The surface this antibody covers on LptA, a lipopolysaccharide export protein from Pasteurellaceae, is a row of β-strands and the loops beside them. It is mostly polar, with lysines and acidic side chains scattered around a few exposed aromatic and aliphatic ones. All structures here are computed, and every effect on binding is a prediction rather than a measurement.

Target sequence: MKLVSNKILFLATMVLASSSAFALKDDVNQPINIVSDNQSLDMEKSVVTFTDNVVITQGSIVIKANKVVITRPAEKSGKKETVEAFGTPVTFHQQLDNGKPVDGKANKVHYDLGNEFLTLTNNAELKQLDSKINGSVITYDVKKQQLKANGNGKSRVTTVLIPSQLQQAKGK

Starting Fv: VH: DVQLQESGPSLVKPSQTLSLTCSVTGDSVKSGLWSWIRKFPGNRLEYMGYVMSKKNTYYNPSLKSRISITRDTSKNQYYLDLNSVTTEDTATYYCANELLDYWGQGTLVTVSA VL: DIVLTQSPATLSVTPGNSVSLSCRASQSVNNHLHWYQQKSHESPRLLIKYADTLESGIPSRFRGRGRGTRFRLSINSVETEDFGMYFCQQDFDSPLTFGGGTKLEIK

The predicted pose of the binder on its target:
């Protein structure tokens, strides 16, 4: 129980550790810059759509996608923006405070700024160094610091751990 | 601002291939997910699948061996082919964009001898 | 597949009264639950996205709530234009699935 729980916690910590949570907090306060080949604005729906070769940056966060849709709710609603990205795949990159990268990919990414909740859907992968998690859906709840990966009836969650990357001391 | 319109036959014989076209205006089929959904008699909705590119498609496992979804970016259209239809494939067929916030008006396809 | 179960199947209401429709998911979909209205001979119309976010152009008498496996759509002071079918839909995991629907009809 403890040993299995520690390994699960360590993997979650290594991929989306407190450094990741701290980096996410620091990164989310930075300006959002978006570059794309085309964009359109629907003033009535308060939706901005970016198409082709889309690159989003915010601090150390880099998202690359084929299409990004940003929805801005009415200010009176009290809700925050959502970002939806689509690609083959959408890629996510972030530099943690410890200098190590976190890389993700999926065919769809949804980020809810108000709830600080990230969802990677369809062929989802999160990777740090050579360690990775694959699933049909991967979610990260920034507030709870919880990483979850789910399979579906056809595909299961897979995890690759690199033992040398899990231990600081040579251990004896 | 985005508009989708289904077209194709309203009557198909059993064992034939049902082929439908979705014409898109106000957005490009080169990017994003372009979906097909059908509604059976009795109001049951079934998500059929999507196309993003030639190598990136998704098909509902219930249809996997019979369904093909393709696109033509020069015409800004995408297509549904459903092979070996039976009377159980009688439904109203809809095309829709990636967020399912824009739908075509739907086309009823009846499979009957 | 994630099964969405809607209740009641039919709901009869006098215009001016308020109603609440239920959608239950067989497993958590977080807030990836959306609500559609479909009137006779029309295509589905998105009302609520991500459990509680009102789609542009939808009257404020519609309200969604829920997270995880239990969701509700409320309509305050039902109007005659609101009668029709209501579906919930999830896109948390593939395949995307719809509920069986609730028919809202005049009492």
């Amino acid at each position: 129980m403890k040993l299995v729980s520690n390994k699960i916690l360590f993997l979650a910590t290594m991929v989306l550790a407190s450094s990741s949570a701290f980096a996410l907090k620091d990164d989310v306060n930075q300006p959002i810059n978006i570059v794309s080949d085309n964009q359109s604005l629907d003033m009535e729906k308060s939706v901005v759509t970016f198409t082709d070769n889309v690159v989003i940056t915010q601090g150390s966060i880099v998202i690359k996608a084929n299409k990004v849709v940003i929805t801005r709710p009415a200010e009176k609603s009290g809700k925050k923006e959502t970002v939806e990205a689509f690609g083959t795949p959408v890629t996510f990159h972030q530099q943690l405070d410890n200098g190590k990268p976190v890389d993700g990919k999926a065919n769809k990414v949804h980020y809810d700024l108000g709830n600080e909740f990230l969802t990677l859907t369809n062929n989802a992968e999160l990777k740090q160094l050579d360690s990775k998690i694959n699933g049909s859906v991967i979610t990260y709840d920034v507030k709870k610091q919880q990483l979850k990966a789910n399979g579906n009836g056809k595909s299961r969650v897979t995890t690759v751990l690199i033992p040398s990357q899990l231990q600081q001391a040579k251990g004896k | 601002d985005v508009q989708l319109q289904e077209s194709g036959p309203s009557l198909v014989k059993p064992s034939q291939t049902l082929s439908l076209t979705c014409s898109v205006t106000g957005d490009s089929v080169k990017s994003g997910l372009w979906s097909w959904i059908r509604k059976f008699p009795g109001n049951r909705l079934e998500y059929m699948g999507y196309v993003m590119s030639k190598k990136n498609t998704y098909y509902n496992p219930s249809l996997k061996s019979r369904i093909s979804i393709t696109r033509d970016t020069s015409k800004n259209q995408y297509y549904l082919d459903l092979n070996s239809v039976t009377t159980e494939d009688t439904a109203t067929y809809y095309c829709a964009n990636e967020l399912l916030d824009y739908w075509g008006q739907g086309t009823l396809v009846t499979v009957s001898a | 597949d994630i099964v969405l179960t809607q209740s009641p199947a039919t709901l009869s209401v006098t215009p001016g009264n308020s109603v609440s429709l239920s959608c239950r998911a067989s497993q958590s979909v977080n807030n990836h639950l959306h609500w559609y209205q479909q009137k006779s001979h029309e295509s589905p119309r998105l009302l609520i996205k991500y459990a509680d976010t009102l789609e542009s152009g939808i009257p404020s008498r519609f309200r969604g709530r829920g997270r995880g496996t239990r969701f509700r759509l409320s309509i305050n002071s039902v109007e005659t234009e609101d009668f029709g079918m209501y579906f919930c839909q999830q896109d948390f995991d593939s395949p995307l699935t719809f509920g069986g629907g609730t028919k809202l009809e005049i009492k």

Numbering runs sequentially along each chain, not by an antibody scheme. Binder residues are labelled heavy or light, and unlabelled residues belong to the target. At the start, the heavy chain gathers around Phe86 and Lys67, while the light chain stretches from Lys45 and Lys79 across His110 to Val137. Each variant is built on the incumbent, the best design so far, and compared with it.

Variant 1, heavy L33M in CDR-H1 with light N30E in CDR-L1, scores above the starting design. Heavy Met33 rests on Phe86 as the leucine did, and light Glu30 keeps the asparagine's contact with Phe117. Elsewhere, heavy Leu99 now touches Glu84. A flexible methionine may fit the aromatic ring more comfortably, but the nearly unchanged contacts explain little, and neither mutation can be credited alone. Both are carried forward.

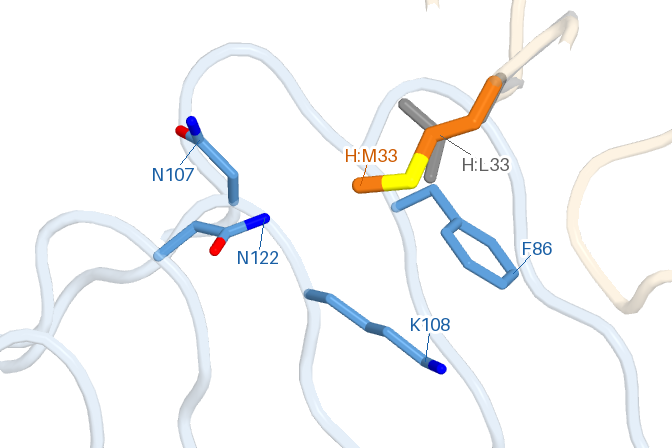
Heavy L33M beside Phe86, Asn107, Lys108 and Asn122, with the old side chain gray, the new one orange and target residues blue. Dashes in these pictures mark polar contacts in a single prediction; only those that persist from model to model count as bonds in the text.

Variant 2, heavy M33L/E98P, is far inferior by the score. No reliable binding pose emerges. In the incumbent, heavy Glu98 of CDR-H3 forms a salt bridge with Lys67 and lies against both that lysine and Phe86. Proline removes the charge and constrains the loop's backbone. Since heavy Leu33 already sat on Phe86 in the starting design, the proline is the likelier cause.

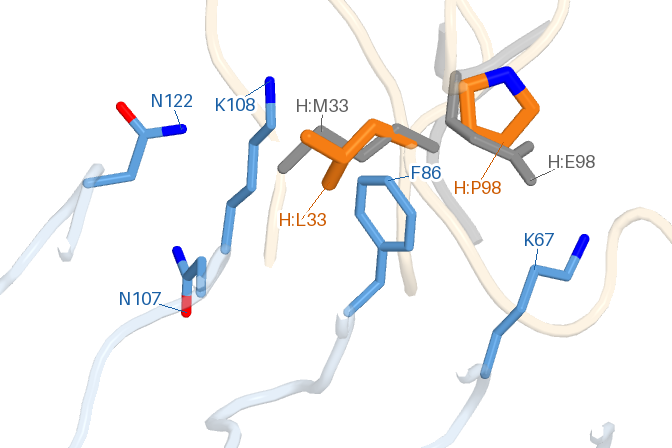
Heavy M33L/E98P with Lys67, Phe86 and nearby target residues.

Variant 3 carries heavy E98K alone and ranks much lower than the incumbent. The complex cannot be modelled with confidence. This mutation puts a positive charge where a carboxylate paired with Lys67, so attraction presumably turns into repulsion. Lysine's long aliphatic stem, which could in principle lie on Phe86, does not appear to compensate.

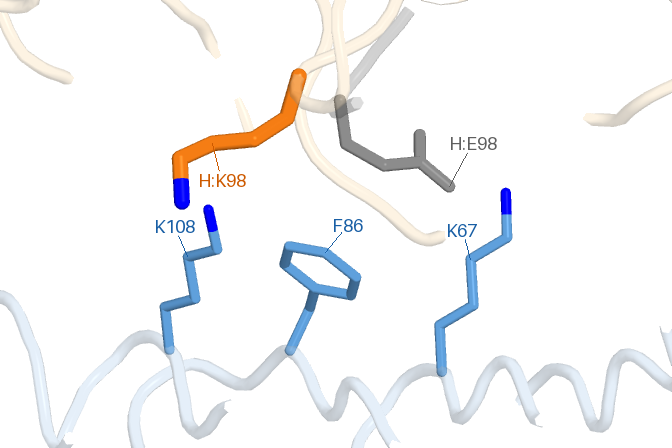
Heavy E98K laid onto the incumbent's pose, with Lys67, Phe86 and Lys108.

Variant 4, heavy Y50H/L99W, is predicted to be severely damaging, and its placement on the target is uncertain. Heavy Tyr50 in CDR-H2 had hydrogen-bonded to Asn122, and heavy Leu99 in CDR-H3 had fitted against Glu84 and Phe86. Histidine may be too short to replace the tyrosine hydroxyl, and tryptophan too large for the leucine's space. Either could account for the loss.

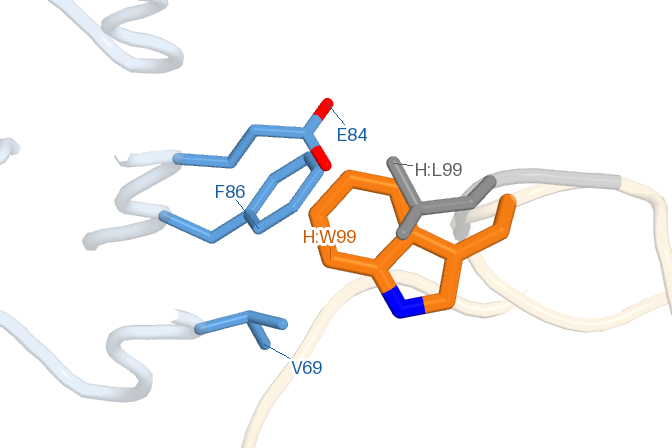
Heavy L99W with Val69, Glu84 and Phe86.

Variant 5 pairs heavy E98I with light D52E in CDR-L2 and scores far below the incumbent. It yields no dependable pose. Isoleucine offers Phe86 a hydrophobic surface but cannot pair with Lys67. Light Glu52 retains the charge with which the aspartate engaged Lys79, though on a longer arm. Losing the heavy-chain acid seems the more probable explanation, but the two mutations are not separated.

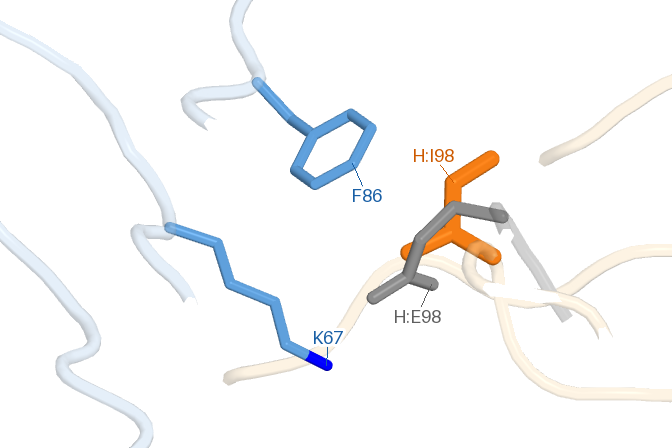
Heavy E98I with Lys67 and Phe86.

Variant 6, light S94T in CDR-L3, is predicted to be advantageous. The serine's hydrogen bond to Asn122 gives way to packing of the threonine against that residue. The backbone of light Phe92 gains a hydrogen bond to Thr121, while heavy Leu99 loses touch with Glu84. The added methyl group may seat the loop more snugly, which suggests that filling this space matters more than the original polar contact. This variant becomes the incumbent.

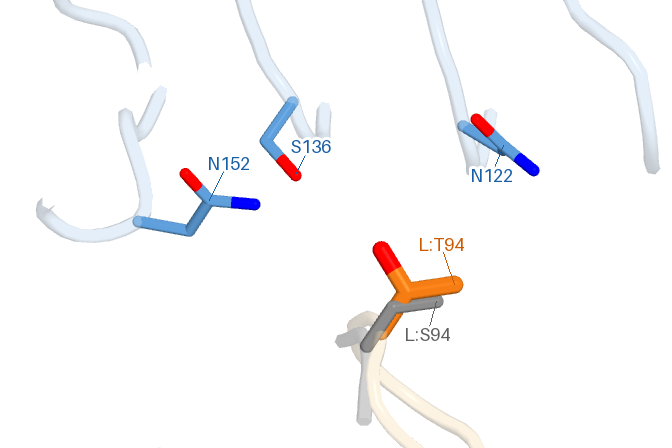
Light S94T with Asn122, Ser136 and Asn152.

Variant 7, heavy E98D, is predicted to be tolerated, ranking about level with the incumbent. Although shorter by a methylene, aspartate keeps the salt bridge to Lys67 and the packing against Lys67 and Phe86. Set beside the proline, lysine and isoleucine variants, this implies that the position needs negative charge more than a particular length. With nothing gained, the glutamate stays.

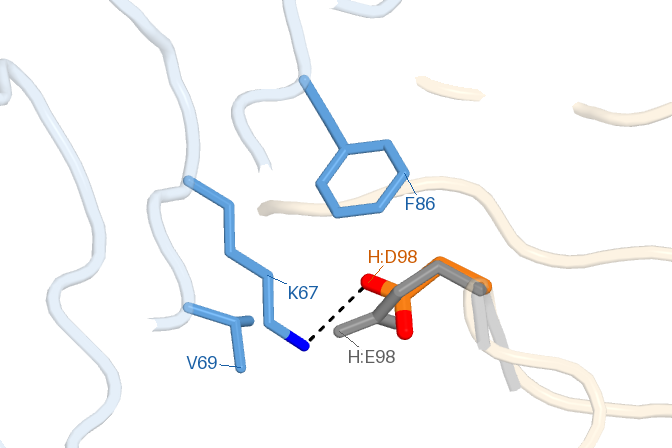
Heavy E98D with Lys67, Val69 and Phe86.

Variant 8, light T53E/D91W, ranks lower. In CDR-L2, light Thr53 only grazed Lys79, and the glutamate merely brushes Thr82. The larger change is in CDR-L3, where light Asp91 had a salt bridge to Lys108. Tryptophan instead lies against Phe86 and Lys108 and hydrogen-bonds to the lysine through its backbone. The extra packing apparently fails to repay the lost ion pair, although the new glutamate may also contribute.

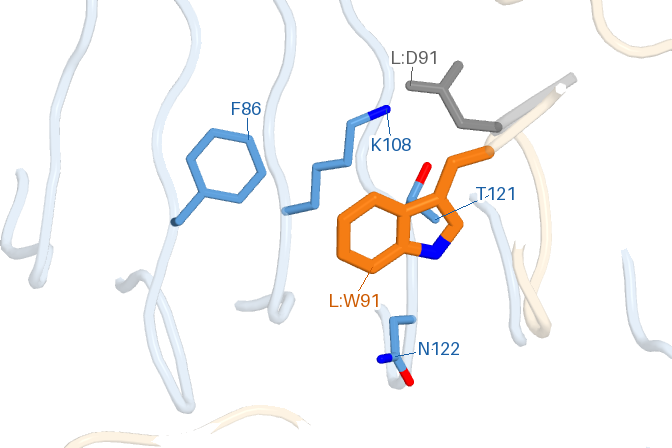
Light D91W with Phe86, Lys108, Thr121 and Asn122.

Variant 9, light T53Q, scores about the same as the incumbent. Glutamine makes only glancing contact with Lys79 and Thr82, scarcely more than threonine did with Lys79. The position seems to lie at the rim, where a longer neutral side chain finds little to hold. The mutation is not kept.

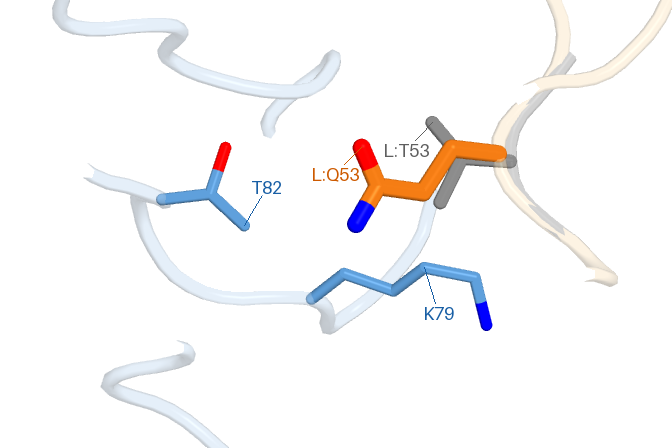
Light T53Q with Lys79 and Thr82.

Variant 10, heavy S31L with light D91E, is greatly inferior by the score. In CDR-H1, heavy Ser31 had hydrogen-bonded to the target's Asp52 and touched Asn66. Leucine loses both interactions and presses on Thr51 and Asp52, placing a nonpolar group against a carboxylate. Light Glu91 still pairs with Lys108, but its longer reach brings it close to the like-charged Glu84. Both changes are plausible costs, and new packing between light Asp52 and Lys79 does not offset them.

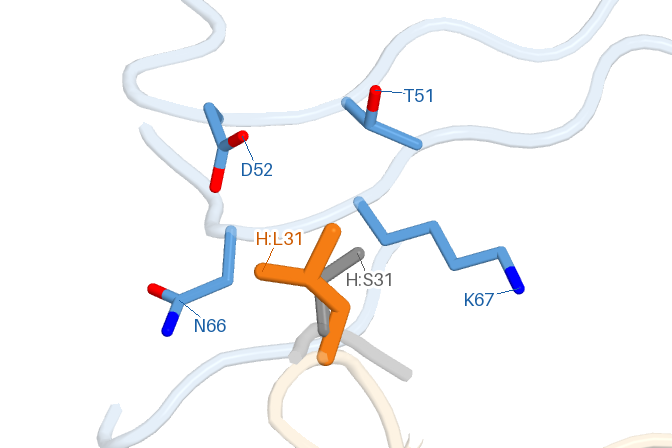
Heavy S31L with the target's Thr51, Asp52, Asn66 and Lys67.

Variant 11, light D91T/F92M, falls far below the incumbent in score, with no trustworthy pose. Threonine cannot form the salt bridge to Lys108. Next door, light Phe92 had spread its ring over Thr119, Val137 and Thr139, a patch of β-branched side chains that methionine may cover less well. Adjacent CDR-L3 anchors change together here, so their shares of the loss are unknown.

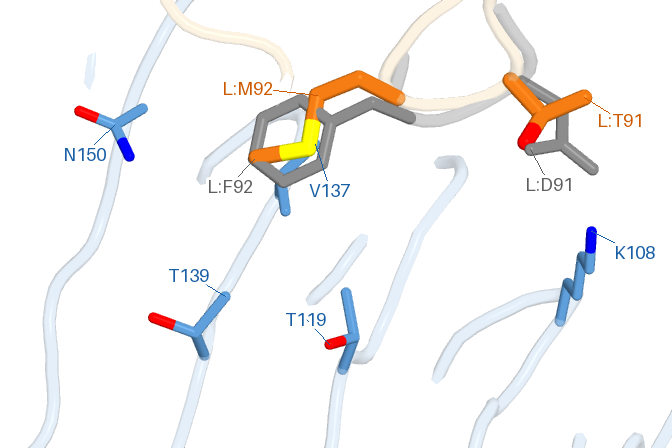
Light D91T/F92M with Lys108, Thr119, Val137 and Thr139.

Variant 12, light Y50G/D52N, is predicted to be very damaging. The model finds no convincing placement for it. Light Tyr50 in CDR-L2 had packed against Glu84 and His110 and hydrogen-bonded to Glu84, and glycine leaves no side chain for either job. Light Asp52 had held Lys79 by a salt bridge and a backbone hydrogen bond. Asparagine could keep the latter but lacks the charge. The combined losses probably unseat this loop.

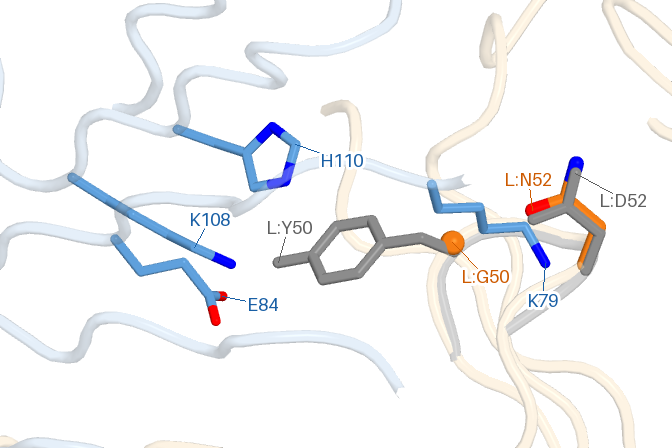
Light Y50G/D52N laid onto the incumbent's pose, with Lys79, Glu84, Lys108 and His110.

Variant 13, heavy N56Q with light T94Y, ranks higher. Heavy Gln56 in CDR-H2 sits on Thr88 as the asparagine did, while light Tyr94 extends the threonine's packing on Asn122 to include Thr121. Heavy Ser53 also gains a hydrogen bond to Thr88, and heavy Leu99 reaches Val69 and Glu84. Broader coverage by the ring would fit the result of light S94T, but the glutamine may share the credit. The new incumbent carries both mutations.

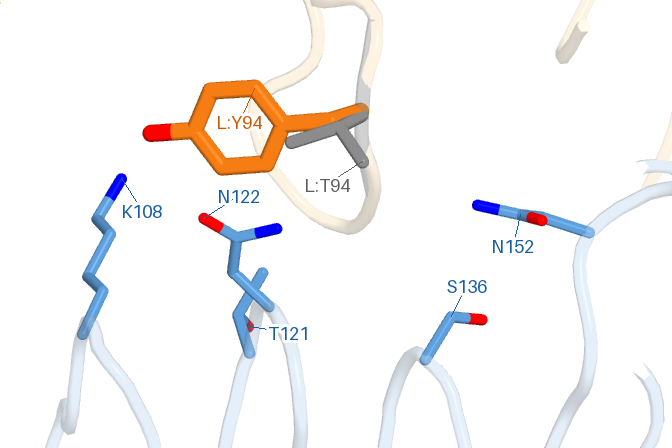
Light T94Y with Thr121, Asn122 and nearby target residues.

Variant 14, heavy M52Q with light D91S, scores below the incumbent. Heavy Met52 in CDR-H2 had lain across Phe86, Gly87 and Thr88. Glutamine stays on Thr88 and hydrogen-bonds to the Gly87 backbone, but leaves Phe86. Light Ser91 hardly reaches Lys108. Heavy Met33 gains contact with Asn107, whereas heavy Tyr50 loses its hydrogen bond there and heavy Asp101 its salt bridge to Lys45. The new polar contact seems a poor trade for hydrophobic cover and charge pairing.

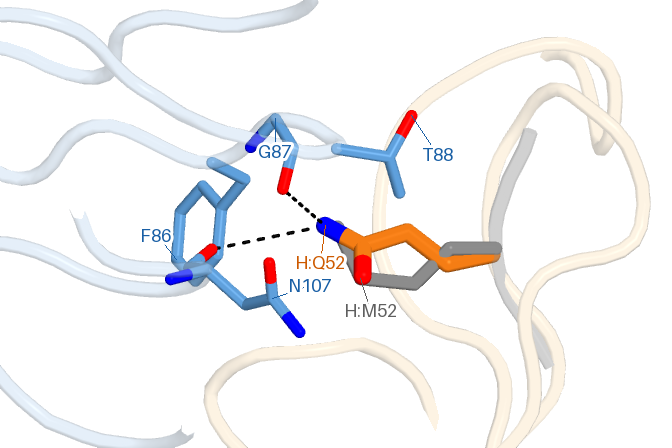
Heavy M52Q with Phe86, Gly87, Thr88 and Asn107.

Variant 15, light E55D/S56Y at the end of CDR-L2, leaves the ranking essentially unchanged. Light Glu55 had a salt bridge to Lys45, but the shorter aspartate makes no stable contact, and heavy Asp101 also loses that lysine. Light Ser56 had touched Lys45 and hydrogen-bonded to the Glu44 backbone. The tyrosine hydrogen-bonds to Glu44 and packs against both residues. Gains and losses may cancel, or this edge may matter little. Neither mutation is retained.

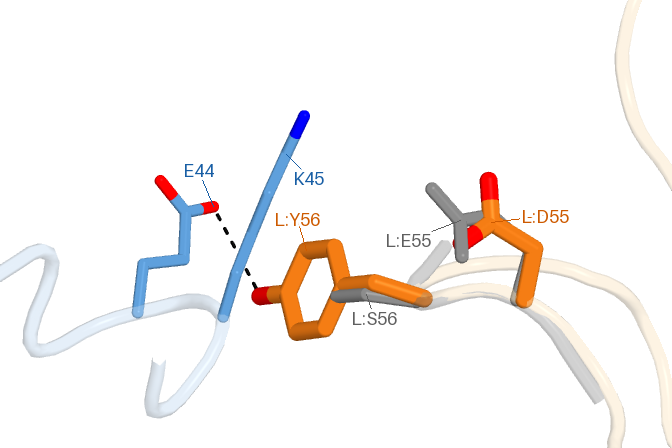
Light E55D/S56Y with Glu44 and Lys45.

Variant 16, light Y94D, is inferior by the score. Aspartate gains a salt bridge to Lys108 and a hydrogen bond to Asn122, but gives up the ring's packing on Thr121 and Asn122. Heavy Tyr50 loses its hydrogen bond to Asn107, and heavy Pro61, in the framework, parts from Lys154. Since light Asp91 already pairs with Lys108, another acid may add little. As with serine, hydrogen bonding here appears less useful than packing, and the tyrosine stays.

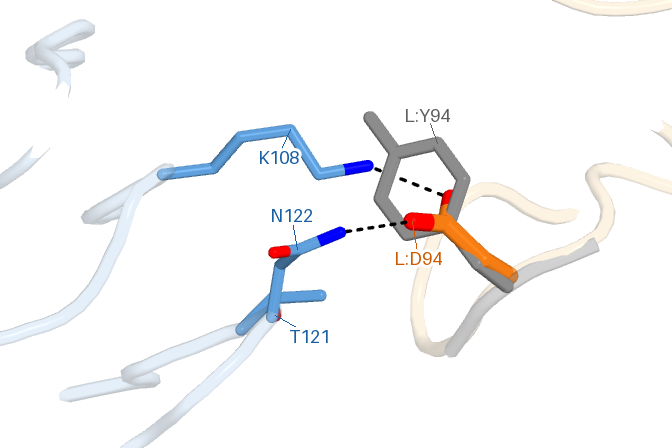
Light Y94D with Lys108, Thr121 and Asn122.

The best design overall is variant 13, carrying heavy L33M/N56Q and light N30E/S94Y. It ranks far higher than the start, and its interface is predicted with confidence.

Final Fv: VH: DVQLQESGPSLVKPSQTLSLTCSVTGDSVKSGMWSWIRKFPGNRLEYMGYVMSKKQTYYNPSLKSRISITRDTSKNQYYLDLNSVTTEDTATYYCANELLDYWGQGTLVTVSA VL: DIVLTQSPATLSVTPGNSVSLSCRASQSVENHLHWYQQKSHESPRLLIKYADTLESGIPSRFRGRGRGTRFRLSINSVETEDFGMYFCQQDFDYPLTFGGGTKLEIK

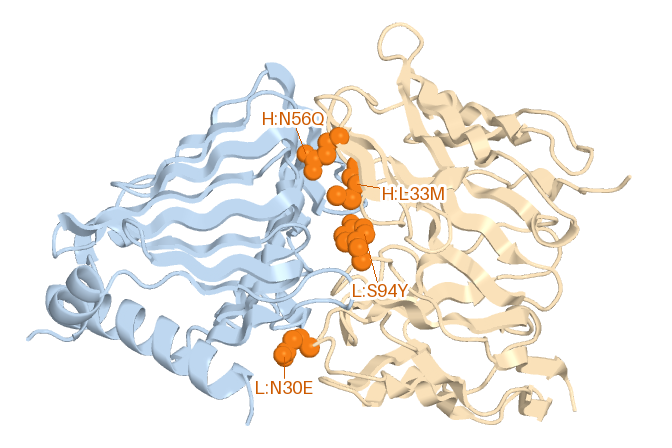
The final complex, with the target pale blue, the binder pale orange and side chains that differ from the start as orange spheres.

On this target, the predictions favor close packing framed by well-placed acids. The clearest requirement is a carboxylate at heavy 98 facing Lys67, where glutamate and aspartate both serve. Aspartate also looks preferred at light 91, reaching Lys108 without crowding Glu84, although every replacement there came with a second mutation. Light 94 favors a neutral side chain that packs on Asn122, with tyrosine also covering Thr121.

Mostly on the evidence of paired mutations, the predictions also favor heavy Met33, Met52 and Leu99 around Phe86, a small polar heavy 31 near Asn66, and light Asp52 at Lys79. The same caution applies to keeping the rings of heavy Tyr50 at Asn122, light Tyr50 on Glu84 and His110, and light Phe92 on Val137 and its neighboring threonines. Light 53, 55 and 56 appear more forgiving. The predictions argue against removing or reversing the charges that face Lys67 and Lys108, stripping away the aromatic contacts, or exchanging good packing for an extra hydrogen bond or salt bridge.